Side-chain edits in a nanobody against the thioesterase PaaI

The target is acyl-coenzyme A thioesterase PaaI from Gammaproteobacteria: MSTNAWDNARLMYARDNCAKQMGIEVIEMGDGFAMLTMTITDAMLNGHQTCHGGQLFTLADTAFAYACNSQGLAAVASGCSIEFLRPGKAGDRLKAVARVRQQGRQTGVYDIEIINQDEKTLALFRGRAHRIGTTLSGEKL

The starting nanobody, numbered sequentially along its chain rather than by an antibody scheme: EVQLVESGGGLVQAGESLRLSCAASGSISSAVFMGWYRQPPGKQREGVAAILRDGSTFYAESVKGRFAISKANAKNTVYLQMNSLRPEDTAVYYCKVIKGDDSYWGQGTQVTVSS

Co-folded model of the target and the binder:
Amino acid sequence: MSTNAWDNARLMYARDNCAKQMGIEVIEMGDGFAMLTMTITDAMLNGHQTCHGGQLFTLADTAFAYACNSQGLAAVASGCSIEFLRPGKAGDRLKAVARVRQQGRQTGVYDIEIINQDEKTLALFRGRAHRIGTTLSGEKL
Amino acid sequence: EVQLVESGGGLVQAGESLRLSCAASGSISSAVFMGWYRQPPGKQREGVAAILRDGSTFYAESVKGRFAISKANAKNTVYLQMNSLRPEDTAVYYCKVIKGDDSYWGQGTQVTVSS
């Protein structure tokens, strides 16, 4: 089990086809912390020509996953909520900032903020994570 | 376009304290990330501490309880208080700021801890 948050992020990203396909990149990692980026593409727009809410949700959920697995203990989402505060537009350069709020032995709560290039908040996400009893490599604890 | 200048490094004995400063040429109040990194002799650069715009802080396990990161937005400065220094804390310390689409690094300041 690695305690290096970047090593754990690299392990996850190697198999993260969704993040790769969306152009999501990890730019900072720490214990219970992750910062990811994504540029909104035309393919992500809804019929109102704004970024589909599901794309913003996926970005936030991805940042959440990297933060809650950052310490090498495998964790999965058990519940979440999102508030959409500002529309995203094609070409917007987003940052998703994930941070731990409370971490018990098995259950953790994380907040994720999505901001654009003008530092305006597009969405607020709160996730509840459950540690499943293995390391990221699958070793039982 | 932010320039960062670290200061406060030096030679100290184990158990002593140092305070590093990172002075920015422009406003850091809107920066989403400010952090300290270090590169020990012959090793890769590693993260030490970070402070977010909302004041949330994060630390490497090896420095928790000994190091404290802070910022003074009015002075455009990020600080690292390093207490109970150990020989393994010897490294060049770098400041990093992420603002807008860009990451900015300082030139580094040497910290040497002798036994």

All structures and binding effects here come from computation, not measurement.

Step 1. The edit is phenylalanine 33 to isoleucine, in the binder's CDR1. The phenylalanine rests against Glu28, Phe33 and Met35, all on the target's strands. The predicted verdict is a badly impaired binder, and the starting design remains the baseline. The variant has no reliable placement on the target, perhaps because a branched aliphatic side chain cannot cover the surface that a flat ring does.

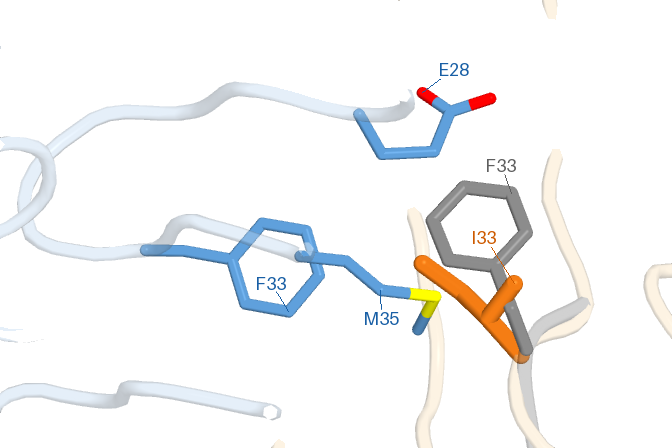
Phenylalanine 33 to isoleucine, overlaid on the earlier pose, with the old side chain gray, the new one orange, and target Glu28, Phe33 and Met35 blue. Each close-up shows one of several predicted models, with close polar atoms joined by dashes; a bond that most other predictions lack is treated as absent in the text.

Step 2. In CDR3, lysine 96 goes to proline. The lysine forms a salt bridge with target Glu28. According to the structural model, binding decreases sharply, and the edit is dropped. No dependable complex emerges. Proline removes the positive charge and also constrains the backbone, and either could be responsible.

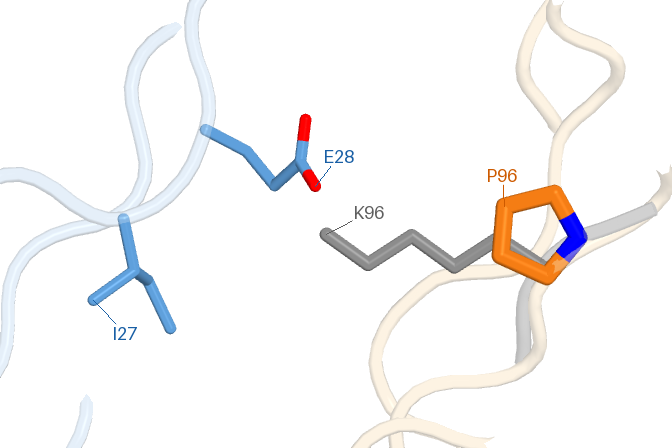
Lysine 96 to proline, superimposed on the earlier pose, with target Ile27 and Glu28.

Step 3. The same partner of target Glu28 is changed again, lysine 96 to tyrosine. What happens to predicted binding is that it falls a long way, so the lysine stays. The pose is again uncertain. Tyrosine lacks proline's backbone constraint, which points to what the two share, the missing charge, as the likely cause.

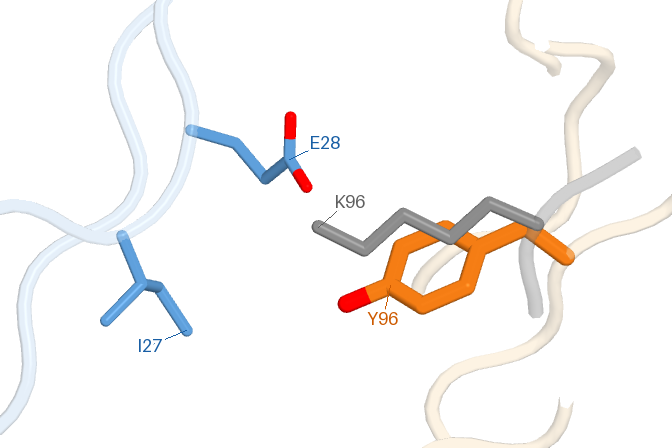
Lysine 96 to tyrosine, beside target Ile27 and Glu28.

Step 4. Next is phenylalanine 33 to leucine, replacing the binder's ring against target Glu28, Phe33 and Met35. Introducing leucine is expected to lower binding greatly, and the baseline stands. The model cannot dock this variant convincingly. Leucine branches farther from the backbone than isoleucine, so the branch point alone is unlikely to be the trouble.

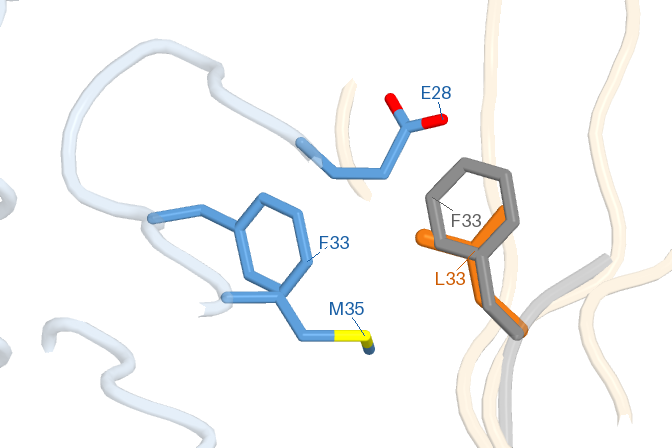
Leucine in place of phenylalanine 33, laid over the earlier pose, with target Glu28, Phe33 and Met35.

Step 5. Phenylalanine 33 to histidine puts a different ring at the contact with target Glu28, Phe33 and Met35. The computed verdict is a much weaker binder, which is set aside. Its position on the target is unresolved. Histidine is flat but smaller and more polar, and probably a poor partner for the target's phenylalanine and methionine.

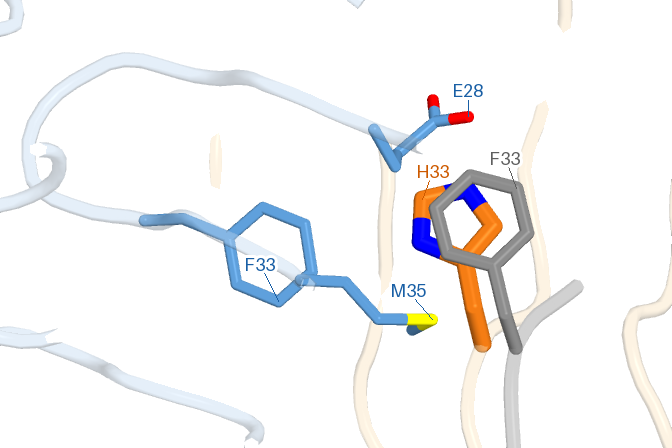
Phenylalanine 33 to histidine, with target Glu28, Phe33 and Met35.

Step 6. Now the edit is phenylalanine 33 to valine, at that same contact with target Glu28, Phe33 and Met35. In the model, binding decreases steeply, and the baseline is unchanged. There is no trustworthy pose to inspect, but so short a side chain would presumably leave a gap.

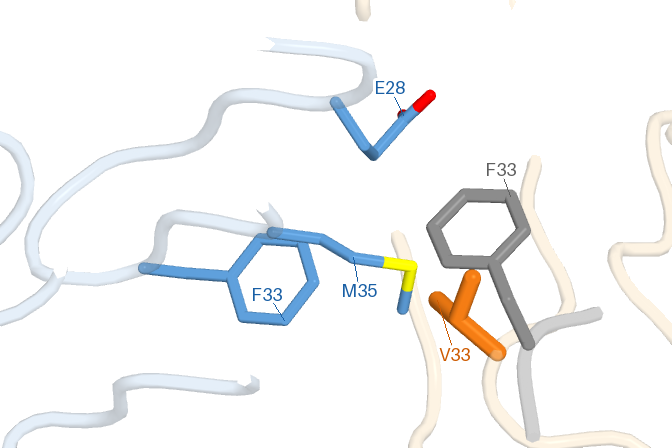
Valine replacing phenylalanine 33, near target Glu28, Phe33 and Met35.

Step 7. Phenylalanine 33 to tyrosine adds a hydroxyl to the ring that lies on target Glu28, Phe33 and Met35. Predicted binding goes up, and this becomes the baseline. Binder Tyr33 touches the same residues, so the contacts alone do not explain the gain. The site seems to need a six-membered aromatic ring, and a polar tip may suit the neighboring glutamate.

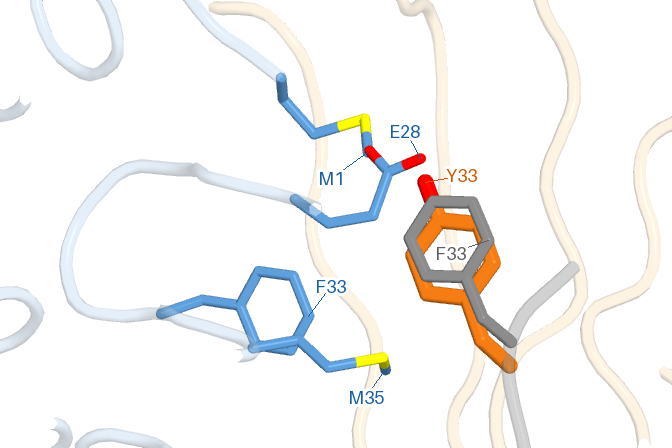
Phenylalanine 33 to tyrosine, with target Met1, Glu28, Phe33 and Met35.

Step 8. In CDR3, aspartate 101 goes to glutamate. The aspartate lies against target Arg93 and makes a salt bridge with it. Introducing glutamate is predicted to lower binding severely, so the Tyr33 baseline holds. The variant finds no convincing pose. The charge is conserved, which suggests that the extra methylene misplaces the carboxylate or disturbs the loop.

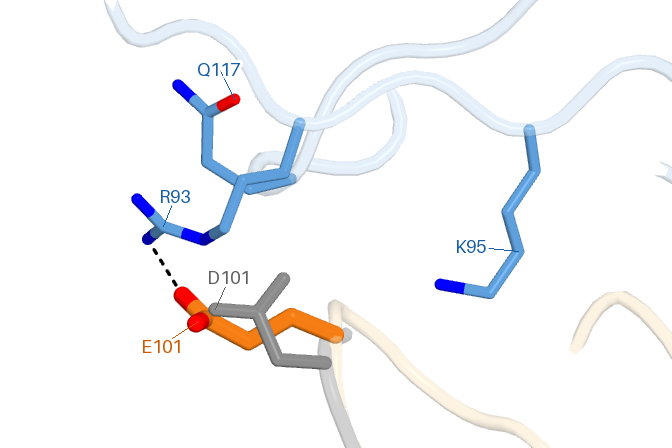
Aspartate 101 to glutamate, with target Arg93, Lys95 and Gln117.

Step 9. The edit is leucine 52 to methionine, in CDR2, where the leucine contacts target Phe33 and Arg99. The modelled verdict is a heavily impaired binder, and leucine is retained. The complex is too uncertain to read. Methionine is also hydrophobic, but its slender, flexible chain may make a less well-defined surface against the target's ring.

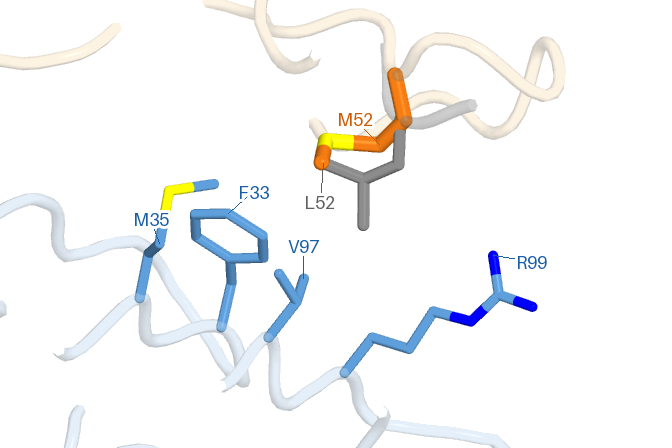
Leucine 52 to methionine, among target Phe33, Met35, Val97 and Arg99.

Step 10. Back in CDR1, valine 32 goes to leucine. The valine sits against target Met35, Lys95 and Ile115. According to the model, binding increases, and Leu32 joins Tyr33 in the baseline. The leucine keeps Lys95 and Ile115, but both it and binder Tyr33 lose touch with Met35. The binder's framework Tyr37 gains a hydrogen bond to target Trp6 and packs against Glu28. Binder Arg53 switches its salt bridge from target Glu113 to Glu119, while binder Ser30 loses its hydrogen bond to Glu119. The longer side chain may help by reseating the binder, since it gains no partner itself.

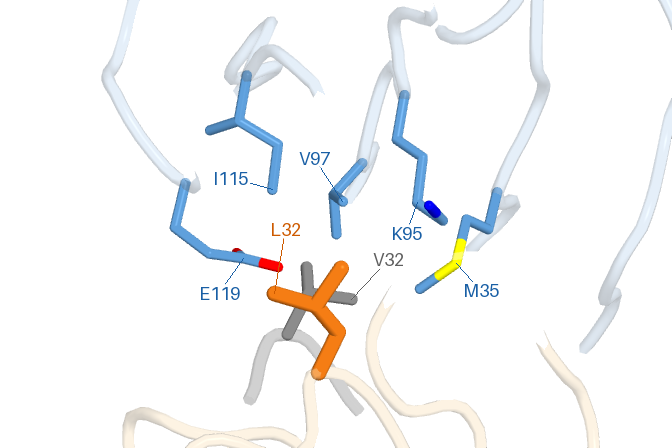
Valine 32 to leucine, with target Met35, Lys95, Val97, Ile115 and Glu119.

Step 11. Phenylalanine 58 to tyrosine alters a CDR2 ring that lies against target Phe33 and Arg99. Computed binding goes down, and the edit is not kept. Tyr58 has the same partners, so the contacts offer no clear explanation. One possibility is that the hydroxyl is partly buried without a compensating hydrogen bond.

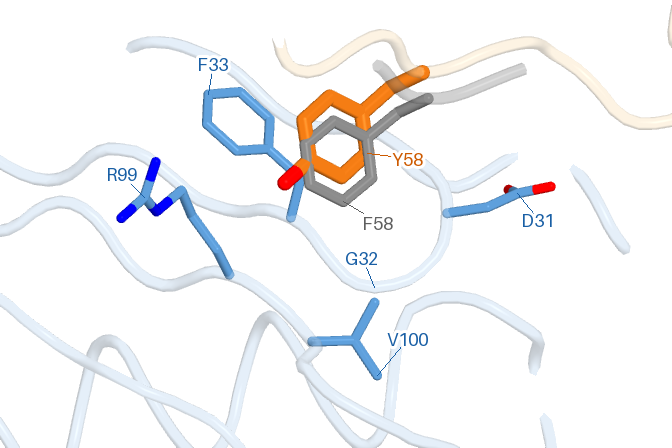
Phenylalanine 58 to tyrosine, with target Asp31, Gly32, Phe33, Arg99 and Val100.

Step 12. The edit is serine 103 to aspartate, at a CDR3 position with no consistent target contact. Introducing aspartate is expected to lower binding substantially, and the serine stays. Asp103 makes no stable contact either, yet much of the rearrangement in step 10 reverses. Binder Tyr37 loses its new contacts with target Trp6 and Glu28, and binder Arg53 returns from Glu119 to Glu113. Binder Ser30 and Tyr33 regain target Glu119 and Met35, respectively. The effect looks indirect, possibly from the added charge reshaping CDR3.

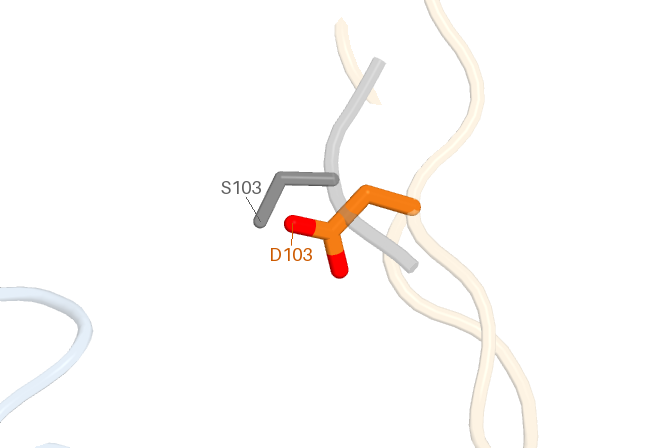
Serine 103 to aspartate, with no target residue near enough to be drawn.

Step 13. Leucine 52 goes to phenylalanine in CDR2. In the current baseline the leucine touches only target Phe33. The predicted verdict is a greatly improved binder, and it becomes the baseline. Phe52 spans target Phe33, Met35, Val97 and the side chain of Arg99. Binder Leu32 now reaches Met35 and Val97, and binder Tyr33 recovers Met35. A broad, rigid ring probably fills this largely hydrophobic patch and consolidates the packing around it in a way that neither leucine nor methionine can.

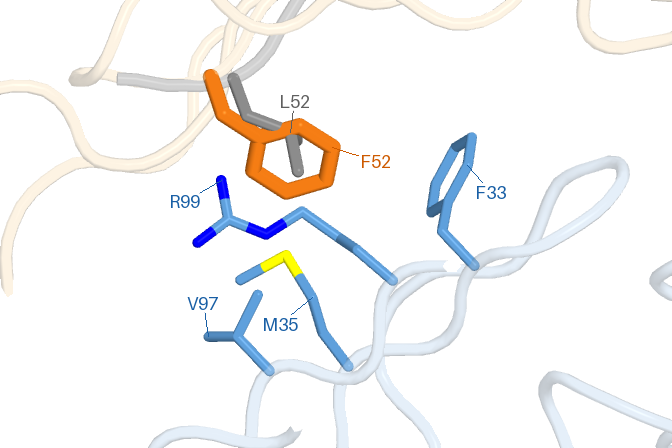
Leucine 52 to phenylalanine, with target Phe33, Met35, Val97 and Arg99.

Step 14. The edit is aspartate 101 to asparagine. Here the aspartate rests on target Arg93 and forms salt bridges with both Arg93 and Lys95. The model has binding decreasing, so aspartate is retained. Asn101 still lies against Arg93, but the salt bridges are gone. Taken with the glutamate result, this suggests that both charge and short reach matter.

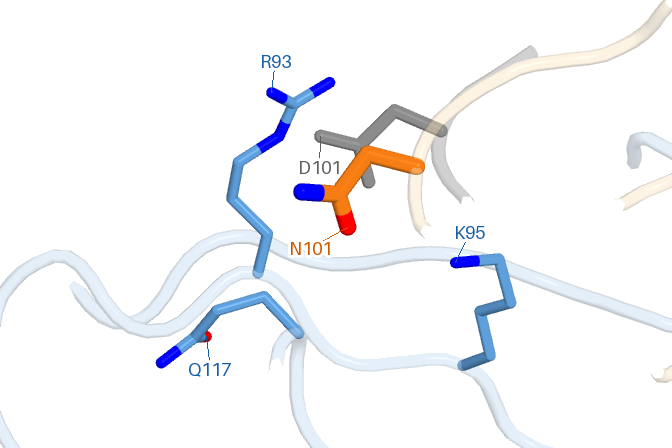
Aspartate 101 to asparagine, with target Arg93, Lys95 and Gln117.

Step 15. Phenylalanine 58 goes to leucine, replacing a ring that now contacts target Phe33, Arg99 and Val100. Predicted binding drops steeply, and the baseline holds. Leu58 reaches only Phe33. The hydrogen bonds from binder Tyr33 to target Glu28 and from binder Tyr37 to target Trp6 disappear, as does the contact of binder Ala50 with target Phe33, although binder Lys96 gains packing on Glu28. The ring probably braces the wider interface, with its flat face suited to the arginine.

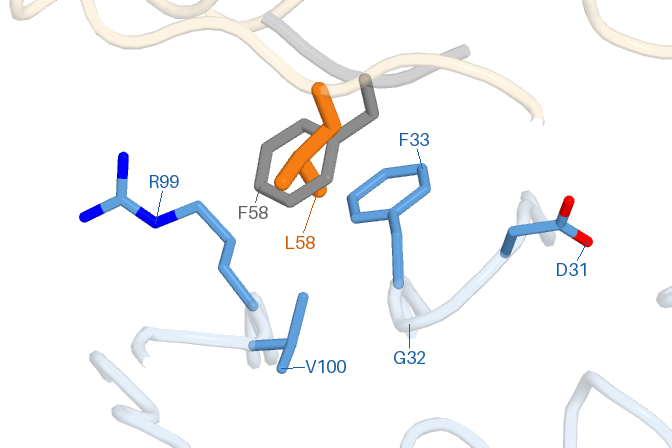
Phenylalanine 58 to leucine, with target Asp31, Gly32, Phe33, Arg99 and Val100.

The best design overall is that of step 13, carrying valine 32 to leucine, phenylalanine 33 to tyrosine and leucine 52 to phenylalanine. It is predicted to bind far better than the start, with a confidently modelled interface.

Its sequence is: EVQLVESGGGLVQAGESLRLSCAASGSISSALYMGWYRQPPGKQREGVAAIFRDGSTFYAESVKGRFAISKANAKNTVYLQMNSLRPEDTAVYYCKVIKGDDSYWGQGTQVTVSS

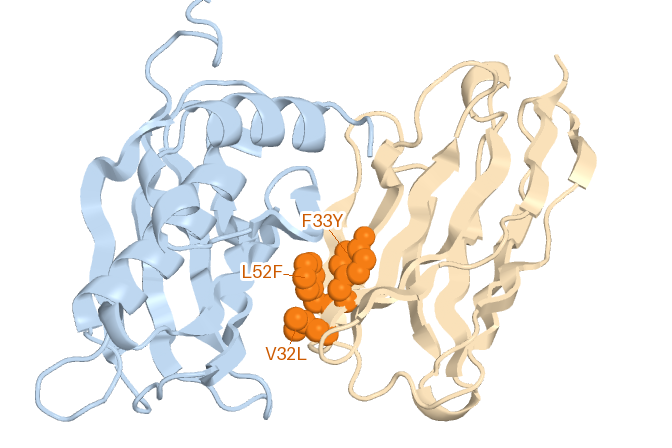
The whole final complex, with the target pale blue, the binder pale orange, and the side chains that differ from the start as orange spheres.

The predictions favor a binder that covers the target's strand surface at Phe33, Met35, Val97 and Arg99 with aromatic rings: tyrosine at binder position 33 and phenylalanine at 52 and 58. Leucine at 32 extends this cover to target Lys95 and Ile115. Around that core they favor matched charges, with binder Lys96 facing target Glu28, and the short Asp101 facing Arg93 and Lys95. The final model also pairs binder Arg53 with target Glu119, Asp54 and Ser56 with Arg99, and Tyr37 with Trp6 and Glu28, though these binder positions are not varied.

The predictions disfavor aliphatic side chains or histidine at binder position 33, methionine at 52, and leucine or an added hydroxyl at 58. They also argue against removing the charge at 96, lengthening or neutralizing Asp101, and placing aspartate at 103, even though that position makes no consistent contact with the target.